Designing a small binder for a P-II family nitrogen regulator

An arginine stands just ahead of a strand on our target, a P-II family nitrogen regulator from an unclassified Thalassotalea. Its charged tip can make hydrogen bonds, while its long stem offers a surface for other side chains to lean on.

Target sequence: MSEIIYLTDVALITCVLDKKRTESVLLAARNVGARVASVHAVHGWGVRERFGALGVAVESEKDVIVFMVSSDQQDLMFEAIYKAAELNVPGIGYMFVSPVERVATYVPEAVRKELGVNPE

Starting binder, 79 residues: SKENYLMLFNQDTGIVRFYDSKDRVILIVRVKSPSDALILGQIFMKLQKVLSGEDAEEELVRLMEAIADAMGLEAERVN

That arginine is Arg35. The binder's first strand pairs with the target's backbone from there to Val39. Its first helix covers a hydrophobic patch around Val10 and Met68, and both its helices meet the target's tail, from Thr105 to Leu115.

Every structure here, and every gain, loss or tie, is computed rather than measured. Swaps are always in the binder, and three-letter names belong to the target unless marked otherwise. Each round is compared with the working design, the best so far.

What happens if we make N4G and L63D?

Prediction: The variant binds more weakly. Glycine gives up the asparagine's hydrogen bond to Arg35. On the second helix, leucine lay against Ala110, Val111 and Glu114, whereas aspartate keeps only Val111 and brings a negative charge near Glu114. Either change could be costly.

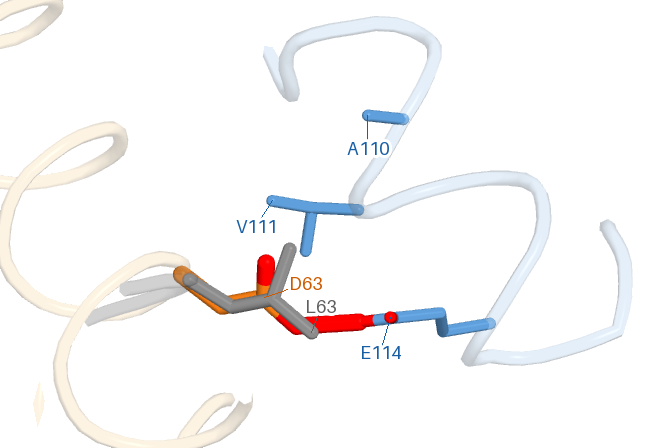
L63D beside Ala110, Val111 and Glu114, with the old side chain gray, the new one orange and target residues blue. Here and below, any dashes link polar atoms that lie close in one sampled model; the text counts only contacts that most of the models share.

How about Y5E with I43E?

Prediction: This pair comes out far behind, with no reliable placement on the target. The binder's Tyr5 only grazed Arg35, but its Ile43 sat against Leu7 and Val111. Putting a charge among those greasy side chains is the likelier problem.

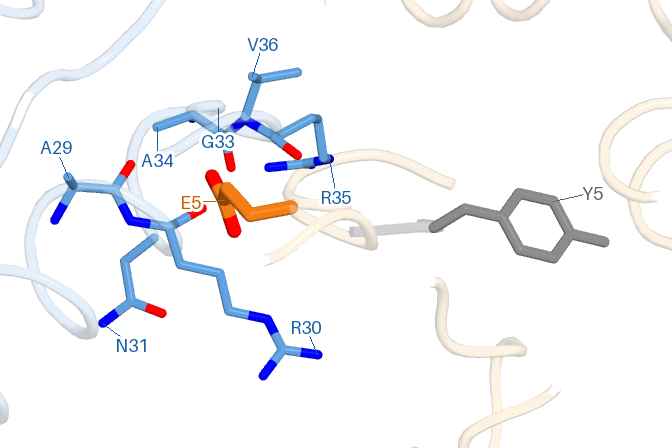
Y5E overlaid on the earlier pose, near Arg30, Ala34 and Arg35.

What do I43Y and L63E do together?

Prediction: Binding is about the same, so the working design stays. The binder shifts, and tyrosine meets Glu114 and Leu115 in place of Leu7 and Val111. Glutamate at 63 finds no lasting partner. New contacts with Leu26 and Arg30 may offset the losses.

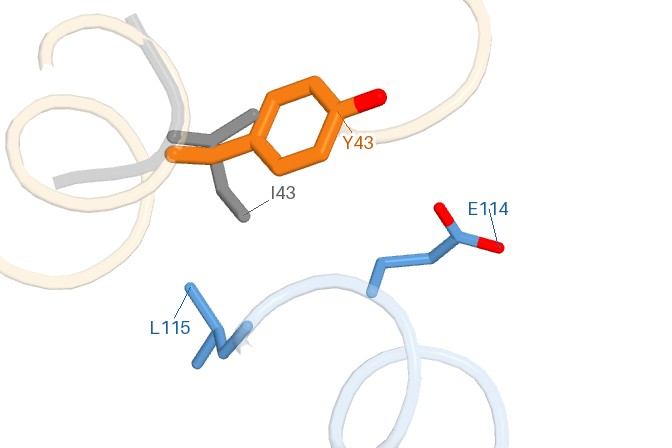
I43Y with Glu114 and Leu115, the old binder overlaid on the new pose.

Where do Y5F and M45L take us?

Prediction: Binding is stronger, and both swaps enter the working design. Position 5 still only brushes Arg35. Leucine at 45 keeps Val36, Met68 and Val69 but lets go of Val10 and Ser70, while the binder's Gln48 now meets Arg35. A less flexible side chain may suit this patch, though the contacts do not clearly explain the gain.

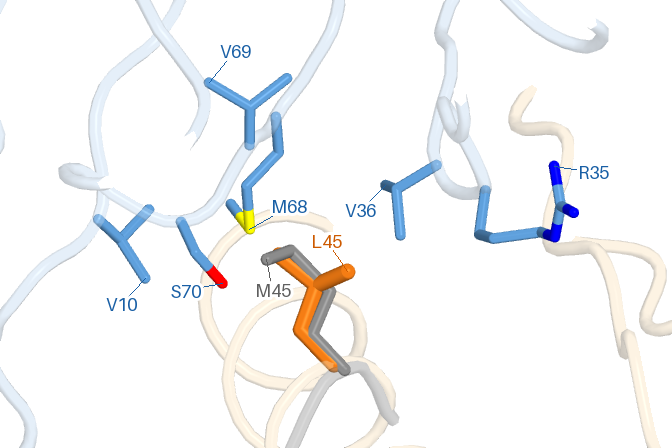
M45L among Val10, Val36, Met68, Val69 and Ser70.

What should we expect from Q42S and A70F?

Prediction: The variant binds worse. Glutamine at 42 reached Leu7, Val10, Met68 and Val103 and hydrogen-bonded to the Leu7 backbone. Serine merely touches Leu7, probably leaving the pocket underfilled. Phenylalanine at 70 meets Tyr106 and Pro108, just as alanine did.

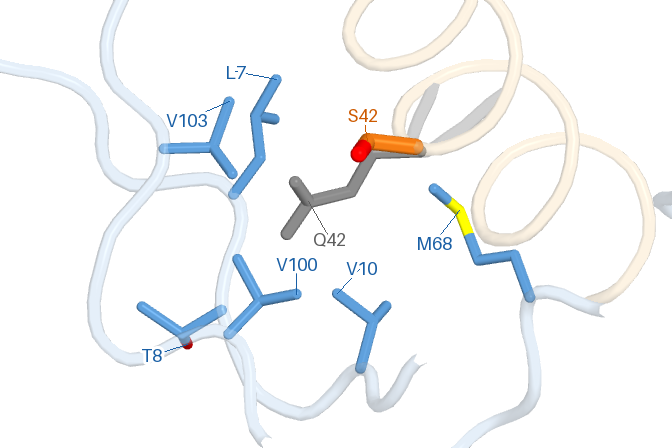
Q42S with Leu7, Val10, Met68 and Val103.

And if we combine M7A with I67Q?

Prediction: Binding is much weaker, and the model cannot settle on a complex. The binder's Met7 rested on Val36 while its backbone paired with Arg35 and Ala37, and its Ile67 touched Pro108. Alanine can make the same backbone bonds, but may offer too little bulk to support them.

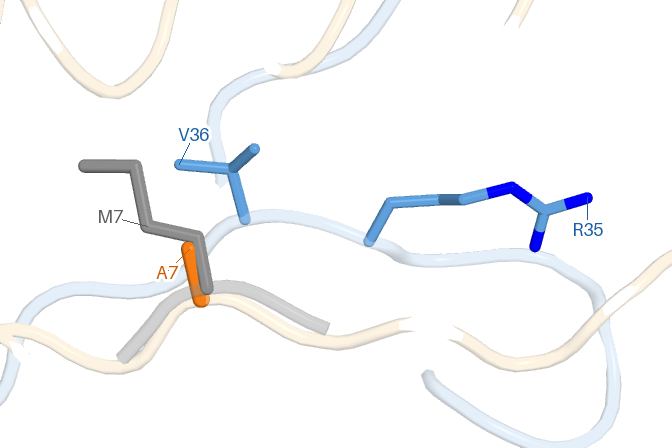
M7A next to Arg35 and Val36.

How does the design respond to D20L and K46H?

Prediction: It falls far behind. Position 20 hardly reaches Arg30 in either form. Histidine at 46 keeps Leu115 but loses the lysine's contact with Leu7 and its hydrogen bond to the Thr8 backbone, perhaps for lack of reach. The salt bridge from the binder's Asp23 to Arg30 also disappears, as does the bond from its Asn4 to Arg35.

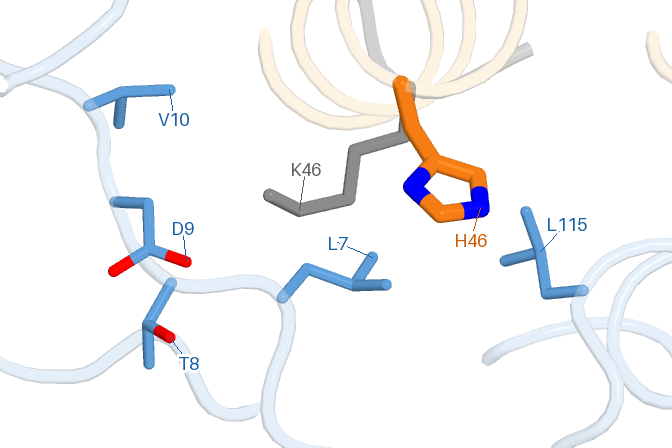
K46H near Leu7, Thr8 and Leu115.

What follows from L47M and A66E?

Prediction: The variant binds far more weakly, with no dependable docking arrangement. Leucine at 47 lay against Glu114 and Leu115, and alanine at 66 against Pro108. A charge beside that proline could be unwelcome, or methionine could fit poorly; we cannot separate the two.

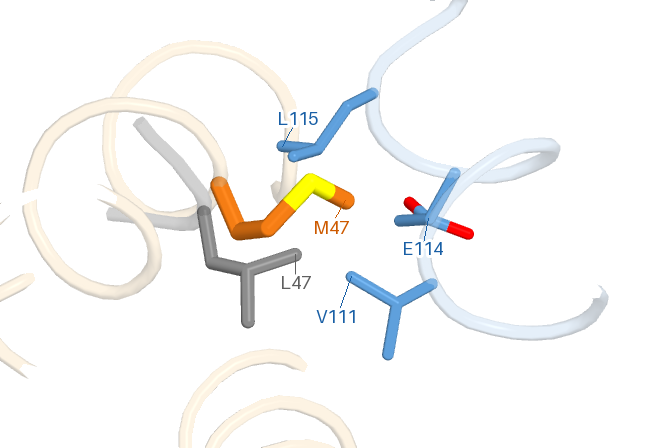
L47M overlaid on the earlier pose, with Val111, Glu114 and Leu115.

Suppose we try M7Q and G41V?

Prediction: Binding is far worse, and the binder's position becomes uncertain. Glutamine puts a polar group where methionine covered Val36. Valine adds bulk where glycine lay just within reach of Val36 and Met68, so crowding is another possible cause.

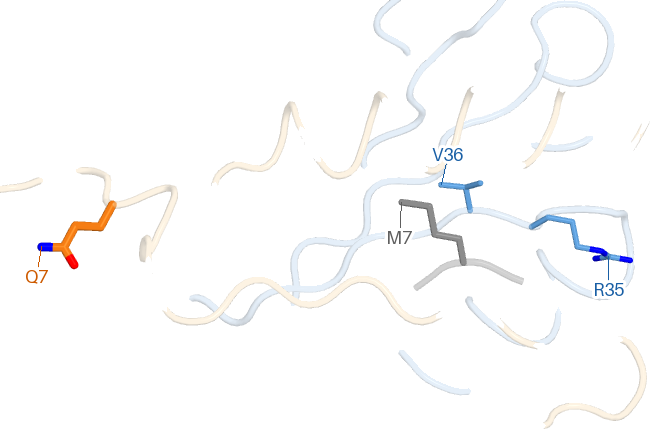
M7Q overlaid on the earlier pose, beside Arg35 and Val36.

What is the effect of L8F with L47A?

Prediction: The pair comes out behind. Phenylalanine at 8 adds Leu26 and Val39 to the existing Ala37 contact, but alanine at 47 no longer holds Glu114 or Leu115. Contacts shuffle along the first helix too, so losses there may outweigh the strand's gains.

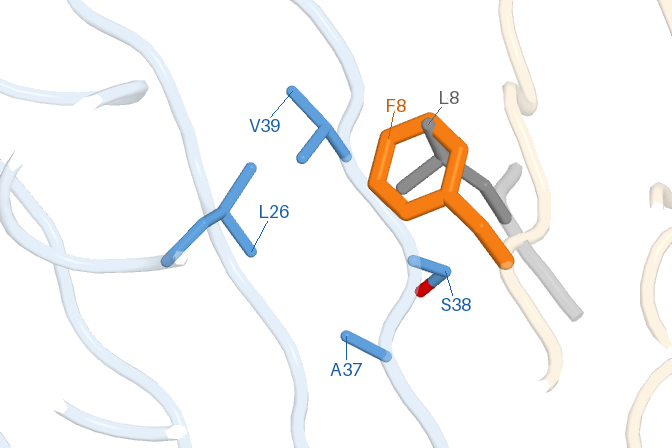
L8F with Leu26, Ala37, Ser38 and Val39.

How do I43K and L45I fare?

Prediction: They land far behind, without a trustworthy bound structure. Lysine, like glutamate earlier, places a charge where isoleucine met Leu7 and Val111. Isoleucine at 45 branches closer to the backbone than leucine and may also sit badly against Val36, Met68 and Val69.

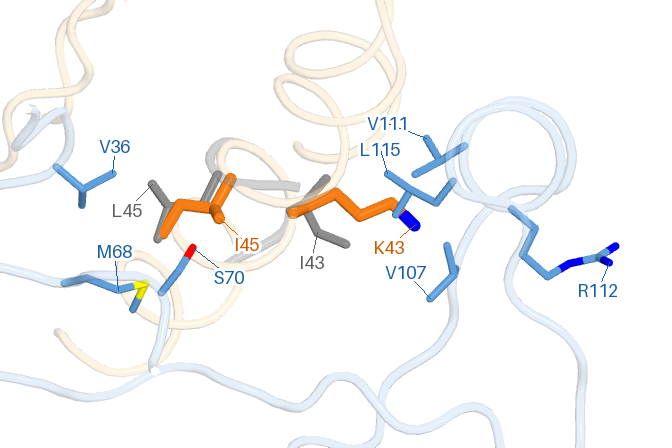
L45I and I43K overlaid on the earlier pose, with Val36, Met68, Val111 and Leu115.

What about two methionines, L8M and Q42M?

Prediction: The variant binds more tightly and becomes the working design. Position 8 now reaches Leu26 as well as Ala37. Position 42 gives up its hydrogen bond to Leu7, keeps its packing partners and adds Val100. A long, nonpolar side chain plausibly suits that hydrophobic pocket, although either swap may supply the gain.

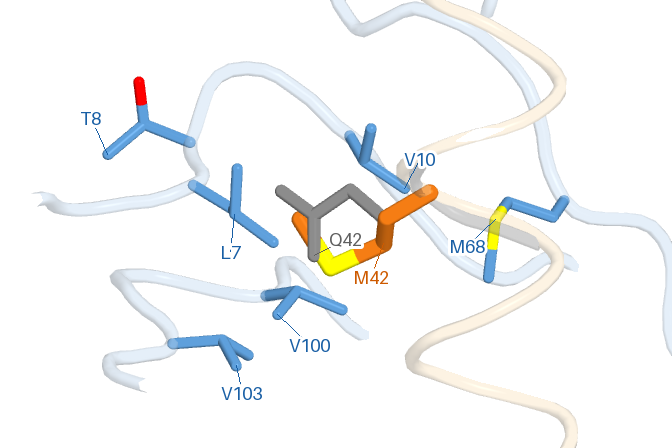
Q42M among Leu7, Val10, Met68, Val100 and Val103.

What do you make of M7W with D23Q?

Prediction: Binding is much weaker, and no convincing complex emerges. Tryptophan may be too large for the methionine's place on Val36, and neutral glutamine cannot keep the salt bridge to Arg30. Every replacement at 7 has fared badly, though always alongside another swap.

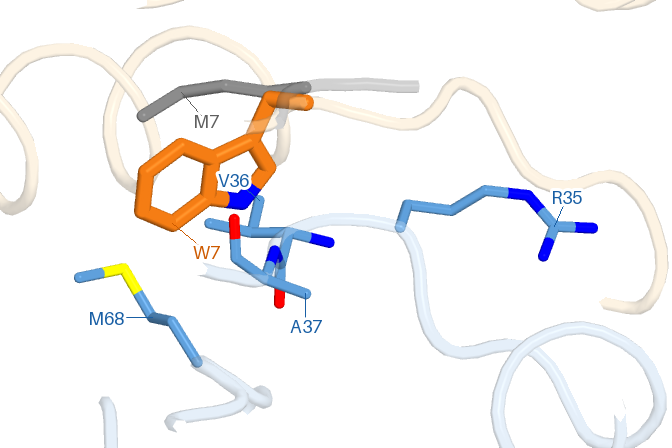
M7W overlaid on the earlier pose, near Arg35, Val36, Ala37 and Met68.

What happens with L6I and F9D?

Prediction: This variant binds far worse, its placement unresolved. Leucine at 6 leaned on Arg35. Phenylalanine at 9 touched Ser38, and its backbone paired with Ala37 and Val39. Aspartate is a poor strand former and may disrupt that pairing.

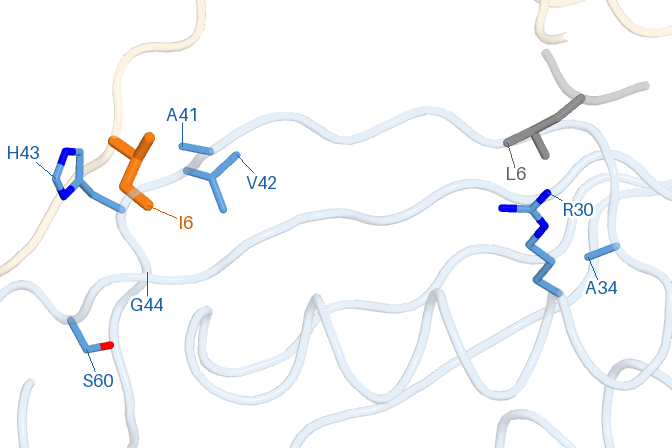
L6I overlaid on the earlier pose, with Arg30, Ala34 and His43.

And L6F together with I67Q?

Prediction: The variant comes out ahead, so both swaps are carried forward. The ring at 6 spreads across Arg30, Ala34 and Arg35, where leucine met only Arg35. Glutamine at 67 trades the Pro108 contact for a hydrogen bond to the Tyr106 backbone, and both changes could help. Since I67Q is tolerated here, M7A looks the likelier cause of their earlier joint loss.

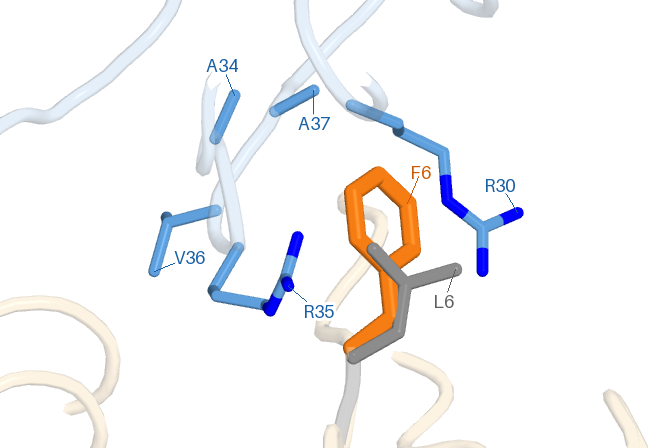
L6F against Arg30, Ala34 and Arg35.

Where do L38M and A66L leave us?

Prediction: Binding is essentially unchanged, and we keep the working design. Position 38 exchanges Leu12 and Met68 for Val100, one hydrophobic contact surface for another. Leucine at 66 only skims Pro108 and Ala110.

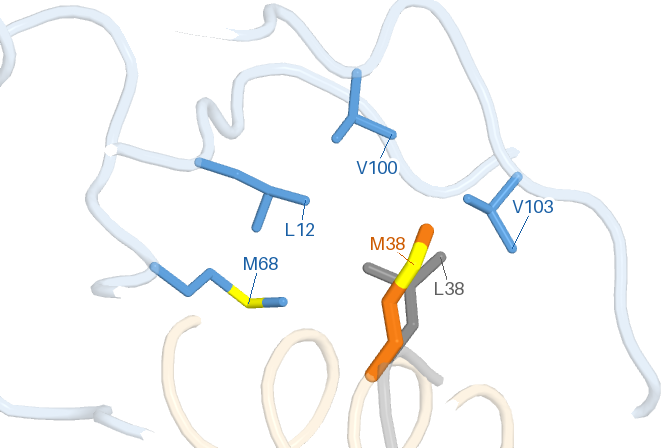
L38M with Leu12, Met68, Val100 and Val103.

What comes of L63P and Q67G?

Prediction: Binding is weaker. Proline loses the leucine's hold on Ala110, Val111 and Glu114, and glycine loses the bond to Tyr106. Both residues tend to destabilize helices, which may add to the cost.

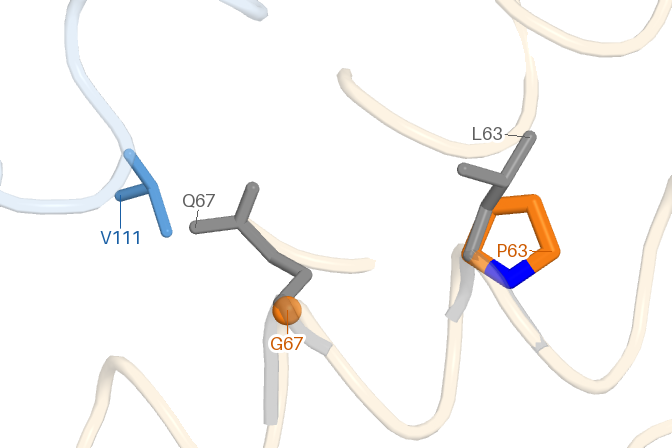
L63P and Q67G near Val111, the old binder overlaid on the new pose.

The best design overall carries Y5F, L6F, L8M, Q42M, M45L and I67Q. It is predicted to bind far better than the start, with a confidently modelled interface.

Final binder: SKENFFMMFNQDTGIVRFYDSKDRVILIVRVKSPSDALILGMIFLKLQKVLSGEDAEEELVRLMEAQADAMGLEAERVN

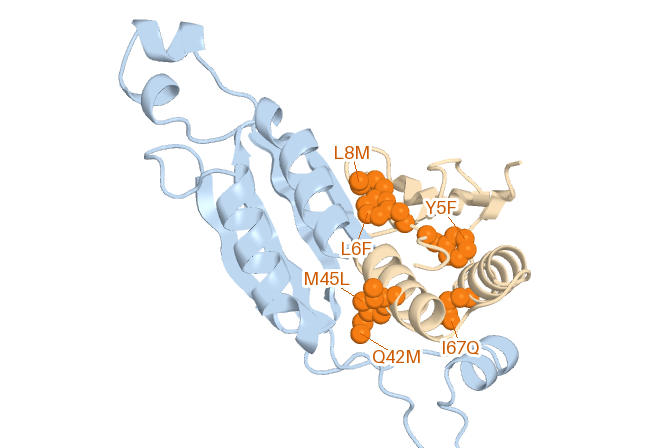
The final complex, target pale blue and binder pale orange, with side chains that differ from the start as orange spheres.

So what does this target want? Because swaps came in pairs, each preference is an inference. Along the binder's strand, the predictions favor intact backbone pairing with Arg35, Ala37 and Val39, an aromatic ring at 6 over Arg30 and Arg35, methionines at 7 and 8, and phenylalanine at 9.

On the helices, they favor hydrophobic side chains that fit: methionine at 42 in the pocket around Val10 and Met68, leucine at 45 against Val36, and isoleucine at 43 with leucines at 47 and 63 against the tail. Polar binder residues are favored where they have partners: Asn4 with Arg35, Asp23 with Arg30, and Lys46 and Gln67 with the backbones of Thr8 and Tyr106.

The predictions argue against charge at 43, aspartate at 9, shrinking 42 or 47, replacing methionine at 7, and proline or glycine in the second helix.